# Substitutions in a minibinder against an Smr domain-containing protein

The target is an Smr domain-containing protein from a Planctomycetota bacterium, or possibly one domain of it.

Target sequence: MARGKQDRPWEAQLRVDLHGKNRETAIWATKQAVFDARRRGFTRLEVIVGRGLGTQDGKAILKPVVEKWLHGPEARAAGVRDAQPGPGGGTFRVSVTPPERTVGGS

Starting binder, 80 residues: SRLAFLSIAAQARRLLAAGGFSPLTQPQLRFMISDAESNAARIAAREAGEEEEEGEELEGNYNLLISLMRKRLRRIARMA

Predicted starting complex, target first:
């Protein structure tokens, strides 16, 4: 009975850890990871932002900043097709457009 | 910082103009040009209309970003 069963669990092909970075460098690293994934033919990128332990009083919260970029027009132009929260709330599971040649010309 | 970003944009433009990069690397260079020019413009606008004293944390962030962008440009240059 595979009612509601997925084909397979989501598995990252590339990971970028943004934990501890400031806003500007976190966005920069995310952009570079998207391009690196695409160049290597990867379609599943995990972006690690951390859970934000102590974020209300402490350091800048990366999760909303990175989420905003991932859903913005720049990310779409870079090749981001989708970005969903990962389990535990400290990651994003990013789907990146595969290279054009992957589908055999059509 | 402003001049550093402009230098990065110029360097990325020279790499793009020289050619030899894949269709997947060319947009990376274009994004770097856009990022660098935007940051230079933000700094210029601040200098024209704002006090410098609010920029201490932001300045540190810019210096780190400049370093990372230069490192990435060197890596891209080796791909050609």
């Amino acid at each position: 009975m595979a009612r509601g069963k997925q084909d397979r669990p989501w598995e990252a092909q590339l990971r970028v850890d943004l934990h501890g970075k400031n806003r500007e460098t976190a966005i920069w690293a995310t952009k570079q990871a998207v391009f690196d994934a695409r160049r290597r033919g990867f379609t599943r990128l995990e972006v690690i932002v951390g859970r934000g332990l102590g974020t209300q009083d402490g350091k800048a919260i990366l999760k909303p900043v990175v989420e905003k970029w991932l859903h913005g027009p720049e990310a779409r132009a870079a090749g981001v097709r989708d970005a969903q929260p990962g389990p535990g709330g400290g990651t994003f599971r990013v789907s990146v457009t595969p290279p054009e040649r992957t589908v055999g010309g059509s | 910082s402003r001049l550093a970003f402009l230098s990065i944009a110029a360097q990325a433009r020279r790499l793009l103009a020289a050619g030899g990069f894949s269709p997947l690397t060319q947009p990376q260079l274009r994004f770097m040009i856009s990022d660098a020019e935007s940051n230079a413009a933000r700094i210029a606008a601040r200098e024209a209309g704002e006090e410098e004293e609010e920029g201490e944390e932001l300045e540190g962030n810019y210096n780190l970003l400049i370093s990372l962008m230069r490192k990435r440009l060197r890596r891209i240059a080796r791909m050609a």

Nothing here is measured: all structures and effects on binding are computed predictions.

## R72L

The first candidate is mutant R72L; predicted binding is greatly diminished. On the binder's helix 3, R72 lies against target W28 and Q32 and forms a salt bridge with D36, although it also comes close to the target's positive R39. With leucine, no reliable complex emerges. I infer that the reach to D36 is worth more than any relief from repulsion.

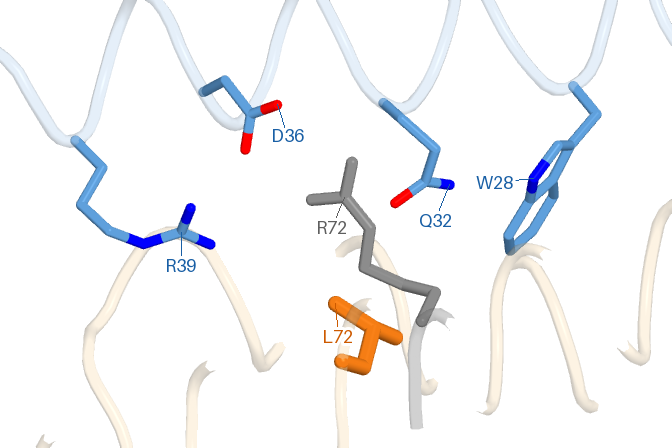
R72L laid onto the earlier pose, with the old side chain gray, the new one orange, and target W28, Q32, D36 and R39 blue. The close-ups each come from a single predicted structure, whose polar contacts are dashed; a bond that most other predictions lack is treated as absent in the text.

## L64F

Introducing L64F into the binder sharply decreases its predicted affinity. L64, also on helix 3, rests against target T25, and the phenylalanine variant has no well-defined placement. Both side chains are hydrophobic, so I suspect shape: a rigid ring may not fit where the leucine does.

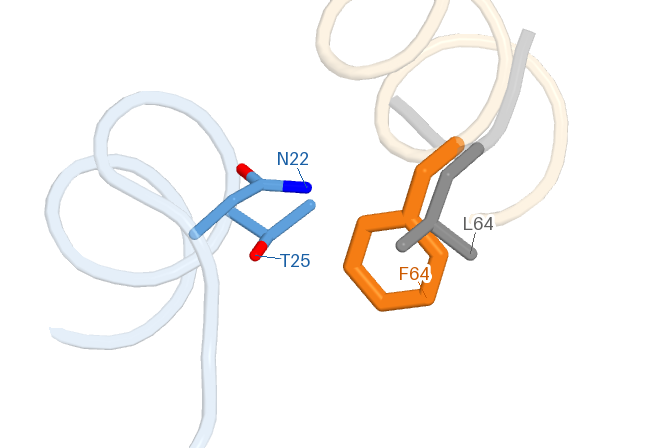
L64F laid onto the earlier pose, beside target N22 and T25.

## Q28V/M69F/M79F

My read on Q28V/M69F/M79F is a large expected loss in affinity. Q28, on the binder's helix 2, hydrogen-bonds to target Q32 and R39 and leans on F35. On helix 3, M69 touches target W28 and M79 touches target R39. The candidate cannot be placed with confidence. Valine's side chain cannot make those hydrogen bonds, but either new ring could also be responsible.

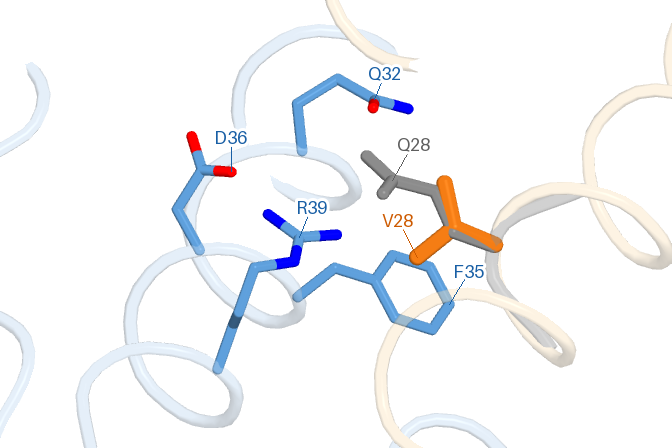
Q28V laid onto the earlier pose, among target Q32, F35, D36 and R39.

## L24S/M32Q/R75Y

When binding is computed for L24S/M32Q/R75Y, the combination hurts badly. On helix 2, L24 lies along target R38 and R39 and M32 meets target W28, while R75 on helix 3 has no lasting partner. No convincing arrangement survives. Making two hydrophobic contact residues polar is a plausible cause, though I cannot separate their effects from the tyrosine's.

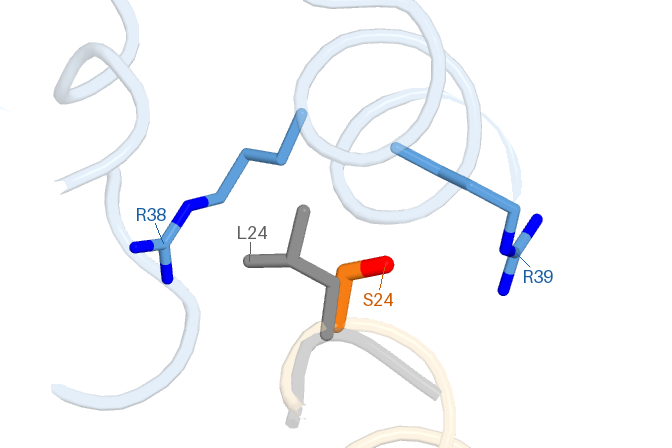
L24S laid onto the earlier pose, beside target R38 and R39.

## L24S/D35E

In mutant L24S/D35E, modelled binding is greatly diminished. Serine again removes the leucine that lies along the target arginines. D35, further along helix 2, forms a salt bridge with target K31 while sitting near target E74. Glutamate keeps the charge but carries it farther out, which might upset that balance. The new geometry is uncertain, and L24S alone could account for the loss.

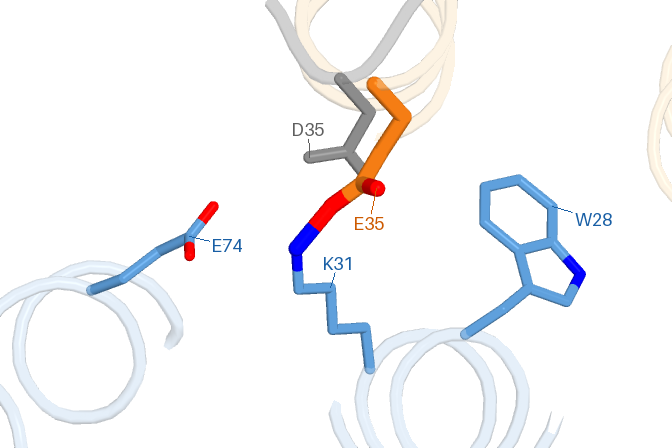
D35E with target W28, K31 and E74.

## L24R

Introducing L24R steeply lowers the binder's predicted affinity. Leucine can rest on the aliphatic parts of target R38 and R39 without bringing any charge, whereas the arginine variant finds no settled position. Repulsion is a likely contributor. Taken with the serine candidates, this suggests that the position needs a hydrophobic side chain.

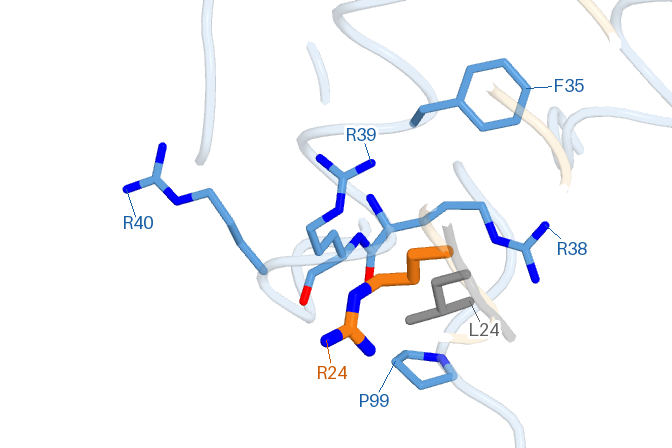
L24R laid onto the earlier pose, near target F35, R38, R39 and R40.

## Q28W

I read Q28W as a probable loss in modelled affinity. Tryptophan gives up glutamine's hydrogen bonds to target Q32 and R39, keeps the contact with F35, and spreads onto K31, V34 and A78. Elsewhere, binder P27 leaves target F35, and binder R72 is no longer close to target R39. The broader nonpolar contact apparently does not repay the lost hydrogen bonds. The starting design remains the current lead.

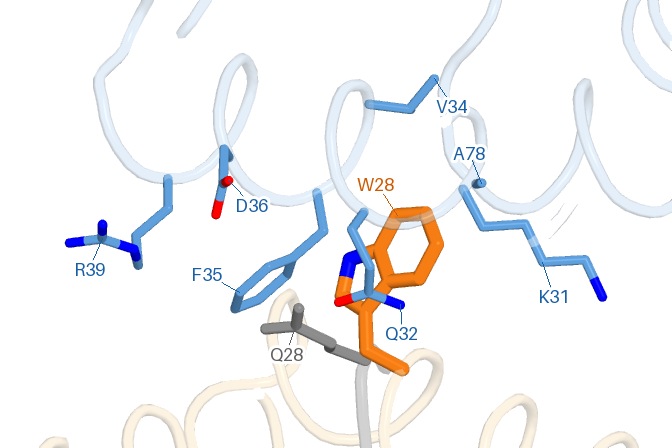
Q28W among target K31, Q32, V34, F35, R39 and A78.

## Q28H

Binding is next computed for Q28H, which helps. Histidine retains glutamine's hydrogen bonds to target Q32 and R39 and its contact with F35, while binder P27 loses its own contact with that ring. The contacts alone do not explain the gain. Perhaps the compact imidazole presents its donor and acceptor more rigidly, a pairing that neither valine nor tryptophan offers. This candidate becomes the current lead.

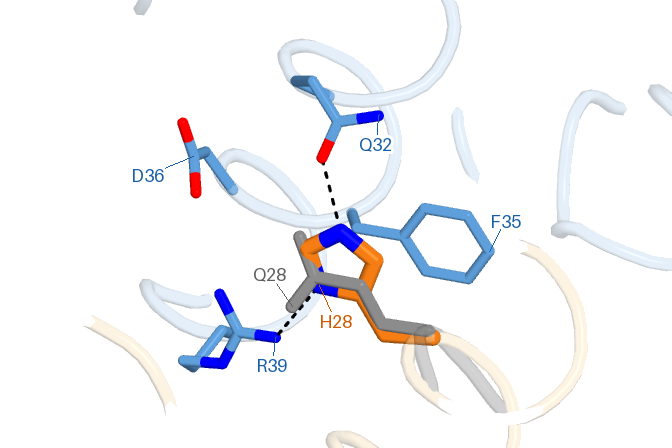
Q28H with target Q32, F35, D36 and R39.

## D35F/N61Y/R72N

For mutant D35F/N61Y/R72N, predicted binding falls far below that of the current lead. The substitutions remove the charges that pair with target K31 and D36, and put a bulky ring on helix 3 where N61 hydrogen-bonds to target N22. No dependable complex results. Losing R72 fits the earlier leucine result, but any of these changes could contribute.

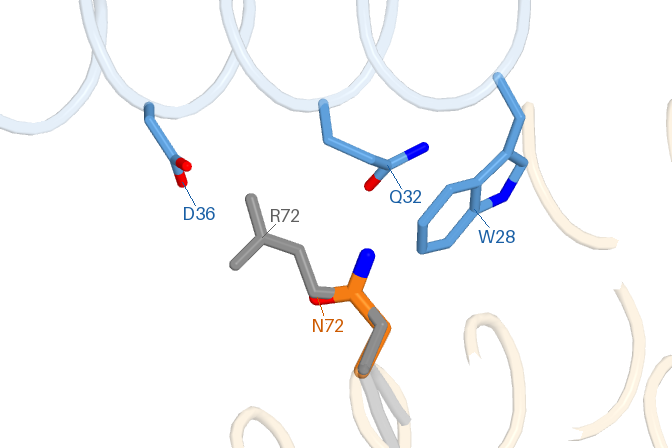
R72N laid onto the earlier pose, beside target W28, Q32 and D36.

## F31M/E51I/M79L

Introducing F31M/E51I/M79L increases the binder's predicted affinity. On helix 2, F31 touches target F35, E74 and A78; methionine keeps F35 and E74, drops A78, and reaches K31 and W69. Binder P27 also regains target F35. Loop position 51 has no steady partner before or after, and L79 lies against target R39 as the methionine did.

A flexible side chain at 31 may follow this surface better than a ring, but no candidate isolates that effect. All three substitutions join Q28H in the current lead.

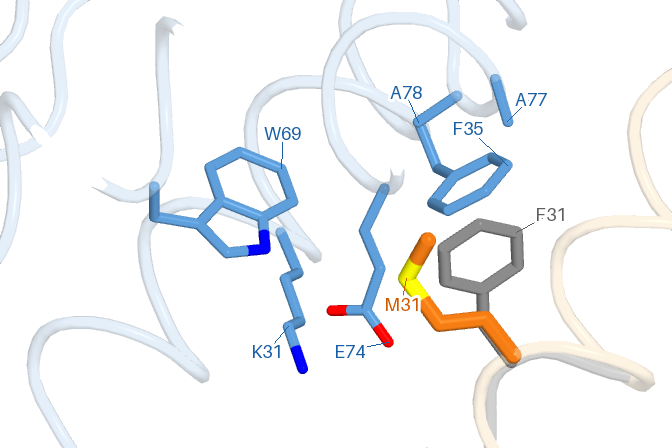
F31M among target K31, F35, W69, E74 and A78.

## R72K

My reading of R72K is a large drop in expected affinity. Lysine preserves the charge, yet the binder no longer has a well-defined seat on the target. Arginine's longer reach and flat guanidinium group probably let it lie along target W28 and Q32 while pairing with D36. Positive charge alone seems insufficient.

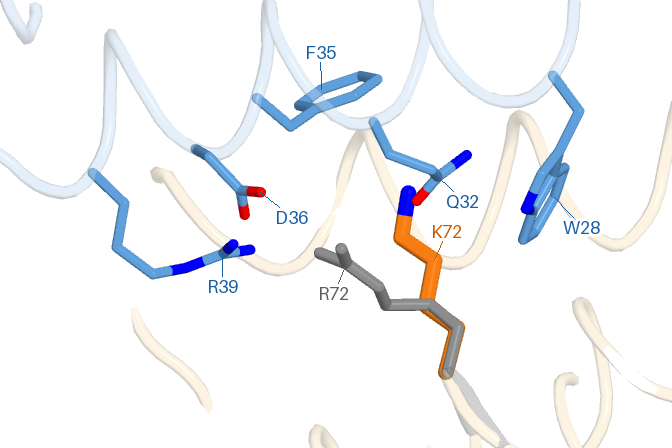
R72K laid onto the earlier pose, near target W28, Q32, D36 and R39.

## M32L/N61H/M69I

Evaluated together, M32L/N61H/M69I hurt predicted binding severely. Both binder methionines lie against target W28, and binder N61 hydrogen-bonds to target N22. The variant's placement is too uncertain to show new contacts. Branched side chains may fit around the indole less well, or histidine may miss the asparagine's hydrogen bond; this candidate cannot distinguish the two.

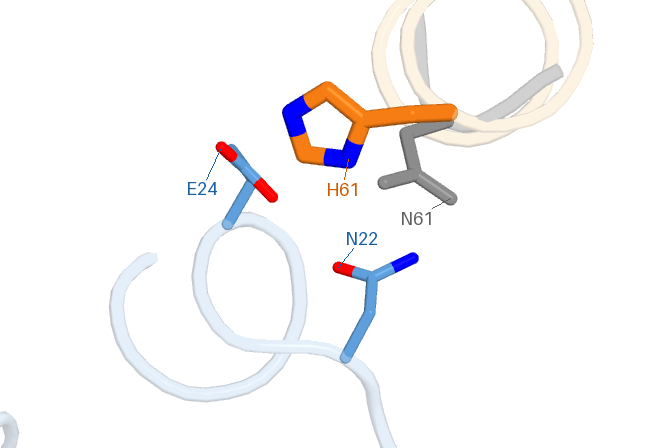
N61H laid onto the earlier pose, beside target N22 and E24.

## M31E

With mutant M31E, computed binding is greatly diminished. In the current lead, M31 sits among target K31, F35, W69 and E74, and glutamate yields no credible complex. A carboxylate here would probably have to shed water beside aromatic rings and another acid, a cost that target K31 apparently cannot offset. Phenylalanine and methionine both avoid that penalty.

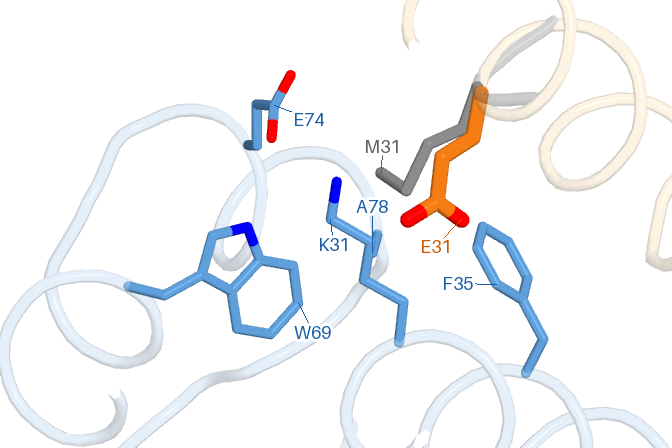
M31E laid onto the earlier pose, among target K31, F35, W69 and E74.

## L64H

Introducing L64H strongly decreases predicted affinity. L64 only grazes target T25 in the current lead, yet histidine leaves the binding arrangement unresolved. So light a contact does not explain so large a loss. Since phenylalanine also fares badly, I suspect that this part of helix 3 accommodates rings poorly.

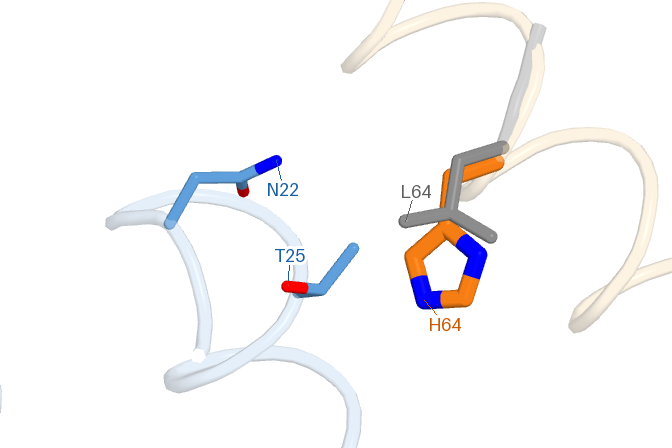
L64H laid onto the earlier pose, beside target N22 and T25.

## P27L/S38R

I read P27L/S38R as a probable gain in modelled affinity. Both positions are on helix 2. Leucine keeps proline's contact with target F35. Serine has no steady partner, but the binder's new R38 forms a salt bridge with target E74, despite approaching target K31. Binder L24 gains contact with target F35 and R39, and binder M31 trades target K31 for A78.

The salt bridge may help, as may a more regular helix and a closer fit around target F35, but neither substitution can take the credit alone. Both are carried into the current lead.

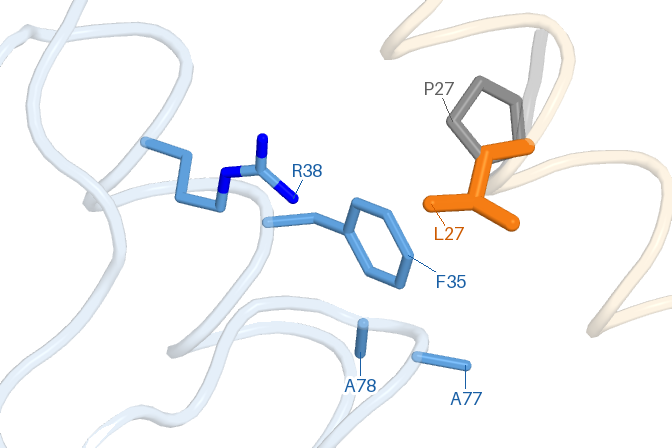
P27L with target F35, R38, A77 and A78.

## E57S/R72Y

Binding is computed for E57S/R72Y, which hurts it greatly. Loop residue E57 only brushes target R23 and E24, and serine makes no lasting contact. Tyrosine has no steady partner either, giving up arginine's contacts with target W28, Q32 and D36. Binder T25 loses its hydrogen bond to target R39, binder L64 and L68 leave target T25, and binder D35 now meets target W28.

The interface seems to shift broadly. Given the other results at 72, I suspect the missing arginine, though E57S may contribute. Neither substitution is kept.

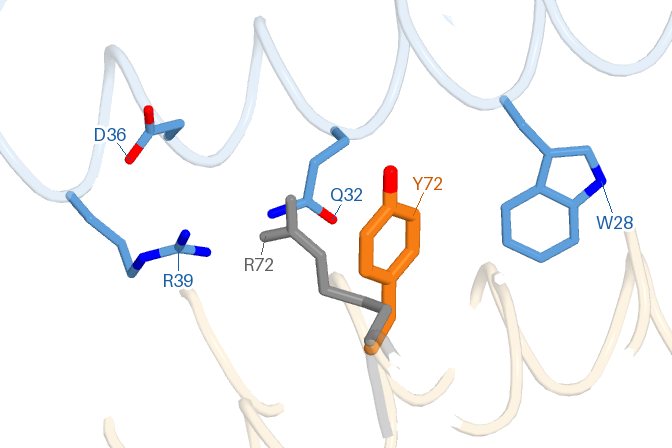
R72Y with target W28, Q32, D36 and R39.

## P27L/Q28H/F31M/S38R/E51I/M79L

The best design overall combines these substitutions. It has a confidently modelled interface and is predicted to bind far better than the starting binder.

Final sequence: SRLAFLSIAAQARRLLAAGGFSPLTQLHLRMMISDAERNAARIAAREAGEIEEEGEELEGNYNLLISLMRKRLRRIARLA

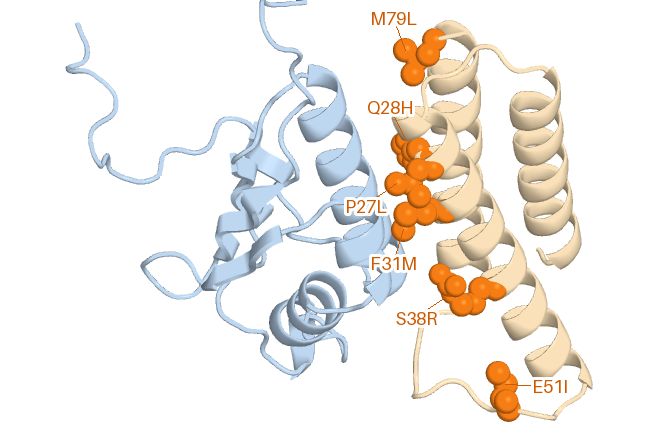
The final complex, with the target pale blue, the binder pale orange, and side chains that differ from the start as orange spheres.

## What this target wants from a binder

The predictions favor an interface carried by helices 2 and 3, with nonpolar side chains around target F35 and W28. Binder L24, L27 and M31 cover F35, while M32, L65, L68 and M69 cover W28. Binder position 28 does best with a compact side chain that can hydrogen-bond to both Q32 and R39 of the target, with histidine ahead of glutamine.

Around those patches, the predictions favor specific polar pairings. The best supported is binder R72 with target D36, where even lysine is a poor replacement. The best design also pairs binder D35, R38, R42 and E56 with target K31, E74, E24 and R23, respectively, and hydrogen-bonds binder T25 and N61 to target R39 and N22, although their individual contributions are not isolated.

The predictions argue against replacing binder R72, or placing arginine at 24, glutamate at 31, tryptophan at 28 or a ring at 64. Serine at 24 and changes at 32, 35, 61 and 69 also deserve caution, though the evidence against them comes only from combined substitutions.